The target is the AcrR family transcriptional regulator from *Sphingobium vermicomposti*, possibly just one domain of it.

Target: MQMLIQHSSGVTMNALITASGLSRKTVYARYPNMSALLLSVLRQMLDFEMAPLVMPEGPDWRRRLRAFIGILLDEMSEPHAHVLRRILLMDSSLFEEVKPRIEQLMVDRYINPLNAFFTDLVERDLIPPQDTMFAAETLMQMVLQEAQRCFFDDGVDKDSSIFVCKVARLICGGLVAGPDMLEP
Starting binder: MSLEEEIKEILKGKVSDEKFEIAMEILELISDAKDDIDPEQFELLVELPLSKFVPSATPEETKKVREVLRRN

Folding the sequences together gives this model.
Amino acid sequence: MQMLIQHSSGVTMNALITASGLSRKTVYARYPNMSALLLSVLRQMLDFEMAPLVMPEGPDWRRRLRAFIGILLDEMSEPHAHVLRRILLMDSSLFEEVKPRIEQLMVDRYINPLNAFFTDLVERDLIPPQDTMFAAETLMQMVLQEAQRCFFDDGVDKDSSIFVCKVARLICGGLVAGPDMLEP
Amino acid sequence: MSLEEEIKEILKGKVSDEKFEIAMEILELISDAKDDIDPEQFELLVELPLSKFVPSATPEETKKVREVLRRN
């Protein structure tokens, strides 16, 4: 039963333990307390979301970036994304080990692919050399702020296309201009 | 009525059997740990698997699940 229906690492771990014939008592003996076991399960849930986002196809790099911003906003607007952000804000010793994992997910899945895309644009001479990591991180913060705004504003129309277009225009303009006229 | 049956009824029509089984395994672990975690931690720990596997669950349905788990 358990192994034949599993679809995530958290469920996979519990199902594998059950299929092995080990009792819950024997599994719990491997962990110093229930909190440690629970954190192990939460870490495995988060690990299933590790795959880097793939930059969408498109006719040119600006449209590809706009499409990516749309996907990013959609994912940041998902219910579990808001719960993870609340965990990051909670002052709790229980979550101390989980917080770095949540932060690593943000980097690995979203920021690093975006930075790699911008780095490739520099290599292709489509934008001037610049701090592409800062551009990626700044874009991420703009999207996180919008996702949070929409979550707390119950009557907001979910047509996000205007926001996505505005952010894409702003970021693309900055990327093309480069850093050289404004000091180090 | 069992814990699983009660939660299934609260979430009726909102989740596939496959996703419900995944969420329920996690919720049972949280229930087993409930005396070792404070109420705010418990709230977030219950909300996380529901938000991932039953994203259509309403805040009221989530609250009912939390109450059932706390009671048992």

Every structure and every verdict below is a prediction model's opinion of the interface; nothing here was measured at the bench.

The first step made three mutations on the binder's helix 3: glutamine in place of Leu44, glutamine in place of Glu47 and tyrosine in place of Pro49. Leu44 sat among the target's Arg86, Ile87, Met90 and Phe95. Glu47 lay against the target's Val83 and formed a salt bridge with its Arg86, while Pro49 only grazed the target's Met45. Predicted affinity fell sharply, and the model no longer settled on a reliable way for the two proteins to dock. Losing a greasy side chain and a negative charge that faced an arginine probably hurt, but the three mutations can't be separated. The starting design remained the best design so far.

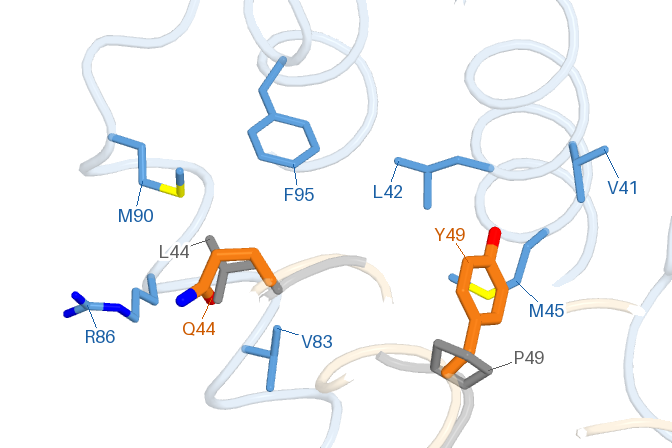
Close-up of glutamine in place of Leu44 and tyrosine in place of Pro49, with the old side chains in gray, the new ones in orange and the target's Val41, Leu42, Met45, Val83, Arg86, Met90 and Phe95 in blue. These views use one predicted model apiece and draw its polar contacts as dashes; some don't hold up in repeat predictions, and the text doesn't count them.

Next came phenylalanine in place of Ile26, on the binder's helix 2, where the isoleucine rested against the target's Met45. Predicted affinity stayed about level, so the mutation was not kept. The larger phenylalanine reached the target's Val41 as well as Met45, but the salt bridge between the binder's Asp32 and the target's Arg24 disappeared. The gain and the loss may have offset each other.

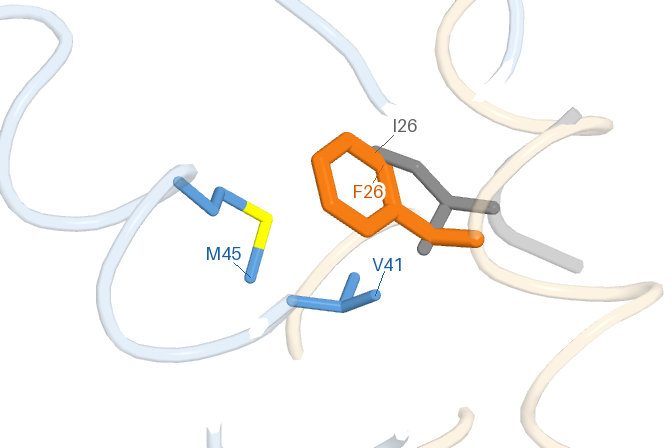
Close-up of phenylalanine in place of Ile26, with the target's Val41 and Met45.

The following step put tyrosine in place of Ile22, one turn earlier on helix 2. The isoleucine had only a marginal contact, with the target's Ser8. Predicted affinity hardly changed, and the starting design stood. The tyrosine now lay against the target's Phe48, and the binder's Phe53 picked up Met45. An aromatic ring facing another is reasonable chemistry, yet these extra contacts brought no predicted benefit.

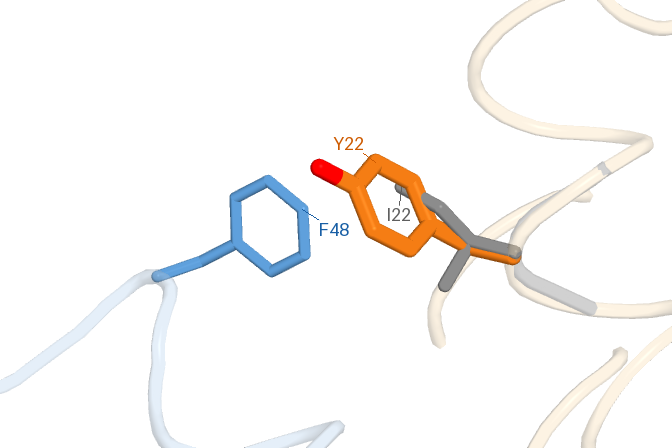
Close-up of tyrosine in place of Ile22, with the old binder laid onto the new pose and the target's Phe48 shown.

Then histidine replaced Glu18, near the start of helix 2, a residue with no lasting contact with the target. Predicted affinity was essentially unchanged, and the mutation was dropped. Histidine found no lasting contact either. Elsewhere, the binder's Asp32 lost its salt bridge with Arg24, Leu44 its contact with Phe95, and Leu45 its contact with Leu42. Why those losses cost nothing, the contacts don't say.

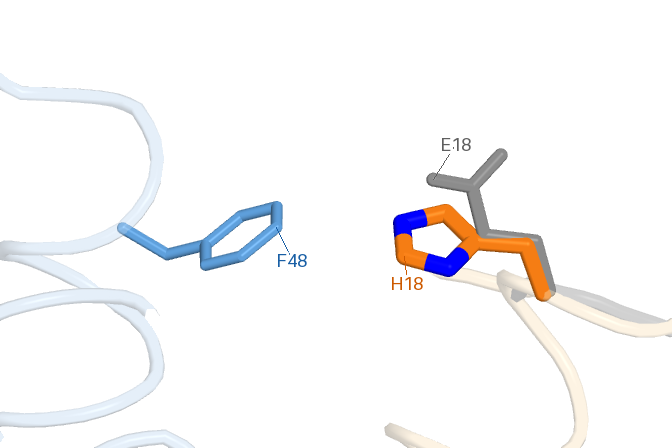
Close-up of histidine in place of Glu18, with the old binder laid onto the new pose and the target's Phe48 shown.

Another step returned to Leu44, this time with tryptophan as the only mutation. As before, the leucine sat among the target's Arg86, Ile87, Met90 and Phe95. Predicted affinity dropped steeply, and the docked arrangement became unreliable. The best design so far kept its leucine. Tryptophan is greasy too, so its much greater bulk is the likelier problem: this spot seems to suit a side chain of leucine's size.

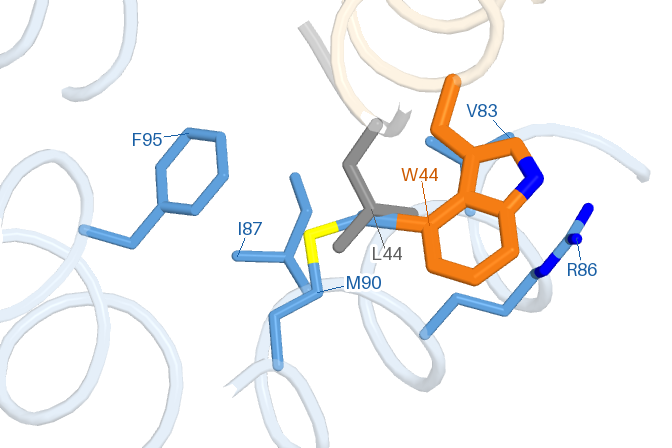
Close-up of tryptophan in place of Leu44, with the target's Val83, Arg86, Ile87, Met90 and Phe95.

Leucine in place of Phe53 came next, near the end of helix 3, where the phenylalanine had a slight contact with the target's Met45. Predicted affinity fell, plainly though not drastically, and phenylalanine was retained. The leucine kept no lasting contact with the target, and the binder's placement moved. A smaller side chain without the ring probably reaches less of the surface here.

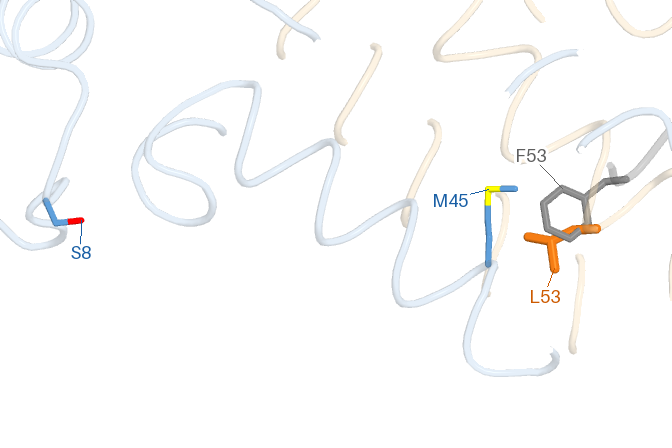
Close-up of leucine in place of Phe53, with the target's Ser8 and Met45.

The next step swapped a charge for a neutral side chain: asparagine in place of Asp32, the helix 2 residue in a salt bridge with the target's Arg24. Predicted affinity came out about even, and aspartate stayed. Asparagine only brushed the target's Tyr28. The binder resettled, with Leu29 reaching Leu37 and Phe53 reaching Met45, while Leu45 let go of Leu42 and Phe95. Those new contacts may have made up for the missing charge pair.

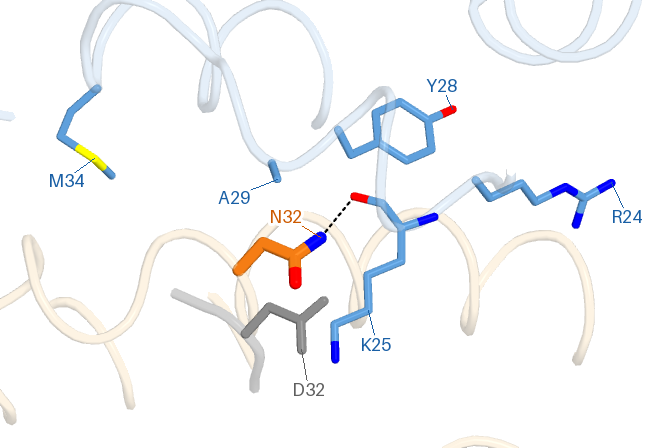
Close-up of asparagine in place of Asp32, with the target's Arg24, Lys25, Tyr28, Ala29 and Met34.

Asparagine in place of Glu25 followed, also on helix 2, where the glutamate had no lasting contact with the target. Predicted affinity rose, and this mutation was carried forward as the new best design so far. Asparagine itself made only a faint contact with the target's Gln44. The binder shifted, gaining Leu29 against Leu37 and Phe53 against Met45, but losing the Asp32 salt bridge, Leu44's contact with Phe95 and Leu45's with Leu42. That tally doesn't clearly explain the gain.

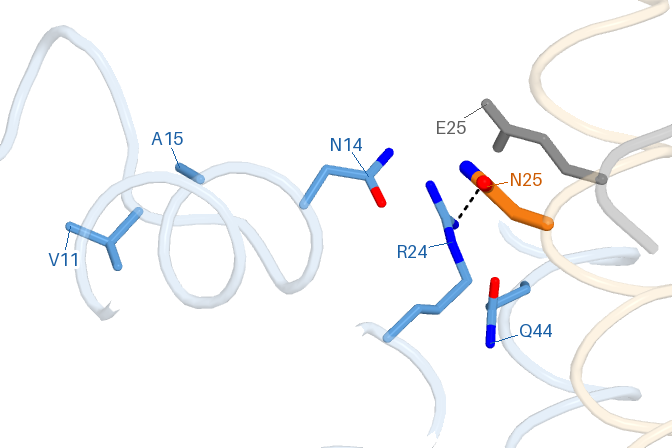
Close-up of asparagine in place of Glu25, with the target's Val11, Asn14, Ala15, Arg24 and Gln44.

On that design, glutamate was tried in place of Lys52, on helix 3. In the starting design, the lysine lay along the target's Met45 and His80 and formed a salt bridge with its Glu49. Predicted affinity collapsed, taking the reliable docking with it, and lysine was kept. The likely reason is charge: glutamate would bring a negative side chain to a place where the target already offers one.

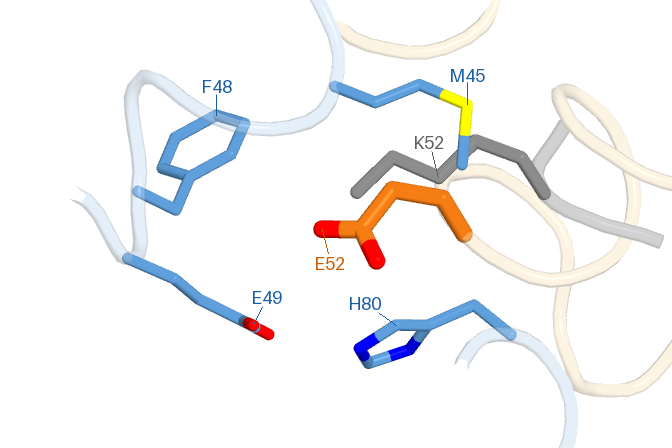
Close-up of glutamate in place of Lys52, with the target's Met45, Phe48, Glu49 and His80.

Three mutations then went in together: tryptophan in place of Glu28 on helix 2, with valine in place of Leu48 and threonine in place of Ser51 on helix 3. Glu28 had no lasting contact with the target. Leu48 was buried against its Met45, Val83 and Leu84, and Ser51 sat by its Pro79 and His80. Predicted affinity plunged, again without a trustworthy pose, and none of the three was kept. Valine's shorter side chain may fill Leu48's place poorly, but this step can't show which mutation did the damage.

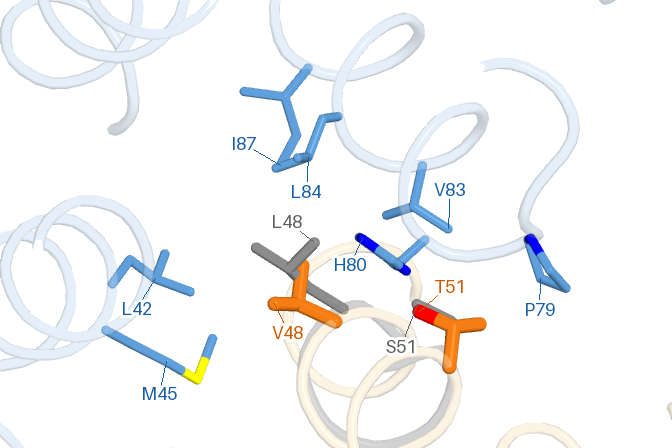
Close-up of valine in place of Leu48 and threonine in place of Ser51, with the target's Leu42, Met45, Pro79, His80, Val83, Leu84 and Ile87.

Arginine in place of Lys19 was a conservative swap on helix 2, positive for positive, at a residue with no lasting contact with the target. Predicted affinity rose, so arginine joined asparagine 25 in the best design so far. Even so, arginine made no lasting contact of its own, and the contacts leave the improvement unexplained.

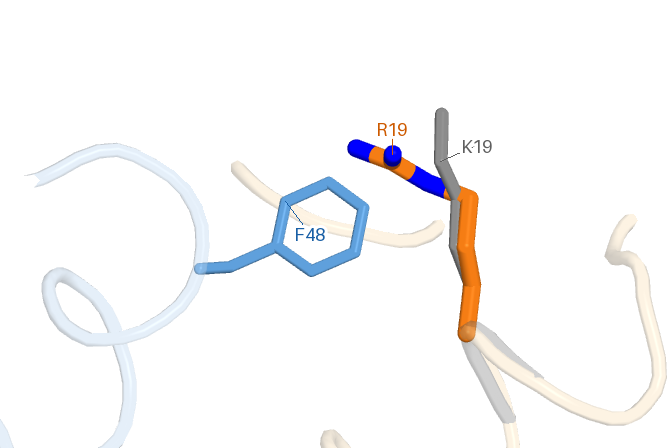
Close-up of arginine in place of Lys19, with the old binder laid onto the new pose and the target's Phe48 shown.

Phenylalanine in place of Ile26 was now retried on the improved design, where the isoleucine touched the target's Val41, Gln44 and Met45. This time predicted affinity fell, and isoleucine stayed. The phenylalanine met the same three residues, but the binder moved around it: Ala33 gained Met34 and Gln41 gained Ser92 and Leu94, while Ile30 lost Val41 and Gln41 lost Met34 and Met90. The bulkier ring may have forced that shift without adding a new partner.

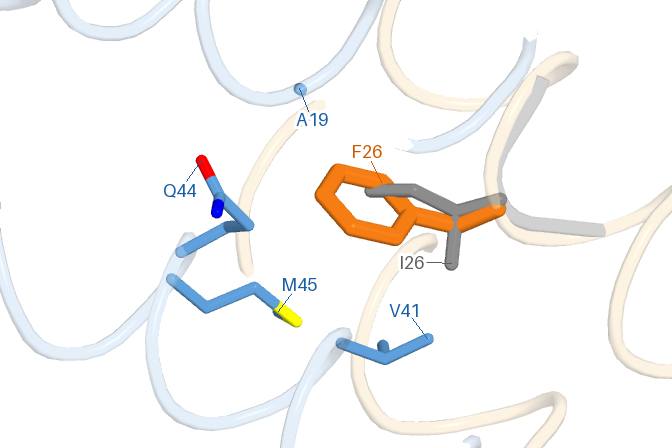
Close-up of phenylalanine in place of Ile26, with the old binder laid onto the new pose and the target's Ala19, Val41, Gln44 and Met45 shown.

Glutamate in place of Asp36, at the end of helix 2, kept the charge and lengthened the side chain. The aspartate had no lasting contact with the target. Predicted affinity fell, and aspartate was retained. Glutamate did hydrogen-bond to the target's Tyr28, but the binder shifted, with the same gains and losses elsewhere as in the previous step. One new hydrogen bond apparently didn't repay that rearrangement.

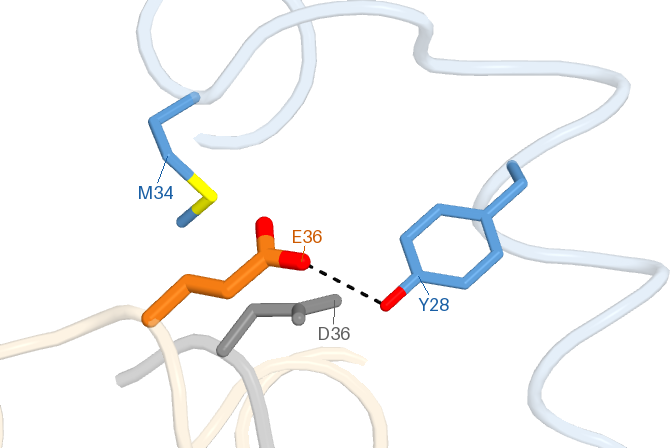
Close-up of glutamate in place of Asp36, with the target's Tyr28 and Met34.

The next step combined phenylalanine in place of Ile26, isoleucine in place of Leu29 and glutamate in place of Asp36. Beforehand, Ile26 touched the target's Val41, Gln44 and Met45, Leu29 touched its Tyr31, and Asp36 had no lasting contact. Predicted affinity rose, and all three were carried forward. Phe26 added Asn14 to its partners, Ile29 settled against Tyr28, Leu37 and Val41, and Glu36 lay against Met34. Arg19 now paired with Glu49, Asp32 with Arg24, and Asn25 hydrogen-bonded to Thr18. The mutations at 26 and 36 had each lowered the prediction alone, so the benefit seems to depend on the combination; isoleucine 29 was never tested by itself.

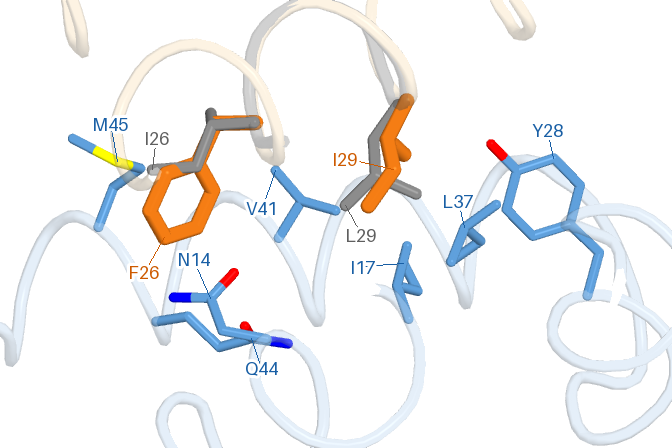
Close-up of isoleucine in place of Leu29 and phenylalanine in place of Ile26, with the old binder laid onto the new pose and the target's Asn14, Ile17, Tyr28, Leu37, Val41, Gln44 and Met45 shown.

Another trio put isoleucine in place of Gln41 and alanine in place of Ser51, both on helix 3, and glutamine in place of Lys63 on helix 4. Gln41 hydrogen-bonded to the target's Ser92 and lay against Phe95, Ser51 hydrogen-bonded to its His80 and sat by Pro79, and Lys63 touched nothing lasting. Predicted affinity stayed roughly where it was, and the trio was not adopted. Isoleucine 41 touched Met90, Ser92 and Phe95, and alanine 51 kept Pro79 and His80, though both hydrogen bonds were gone. Added greasy contact may have balanced the lost polar ones.

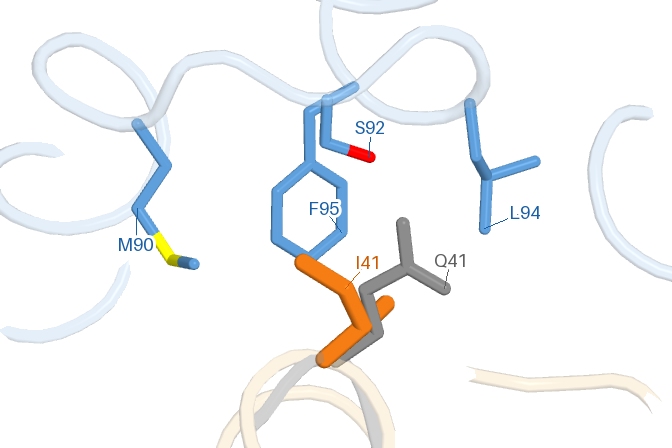
Close-up of isoleucine in place of Gln41, with the target's Met90, Ser92, Leu94 and Phe95.

The overall best is therefore the design carrying Arg19, Asn25, Phe26, Ile29 and Glu36, with a predicted affinity far above the starting design's.

Final binder: MSLEEEIKEILKGKVSDERFEIAMNFLEIISDAKDEIDPEQFELLVELPLSKFVPSATPEETKKVREVLRRN

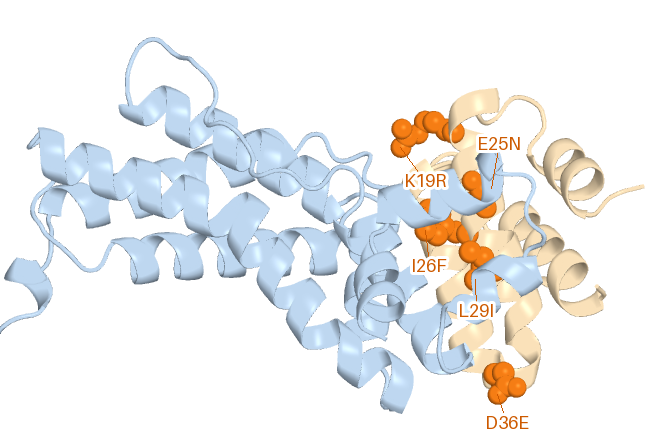
The whole final complex, with the target in pale blue, the binder in pale orange and the side chains that differ from the start as orange spheres.

So what does this target want? The predictions favor a greasy core on helix 3. Leucine is the safest choice at 44, where tryptophan failed alone and glutamine failed in company. Leu48 also looks worth keeping, though valine was tested only alongside other mutations. Phenylalanine suits 53 better than leucine does.

Around that core, charges should oppose the target's. Lysine belongs at 52, near Glu49, and glutamate there should be avoided. Glu47 faces Arg86 and is sensible to keep, though its own weight wasn't isolated. Asp32 pairs with Arg24, but asparagine was tolerated there, so that charge looks helpful rather than essential. Position 41 seems to accept either glutamine or isoleucine.

On helix 2, the predictions favor asparagine at 25 and arginine at 19, for reasons the contacts don't settle. Phe26, Ile29 and Glu36 are best treated as a set, since 26 and 36 gave no gain alone. That may be the most useful lesson here: a mutation's predicted value can depend on its neighbors, so one rejected alone may deserve another try in company.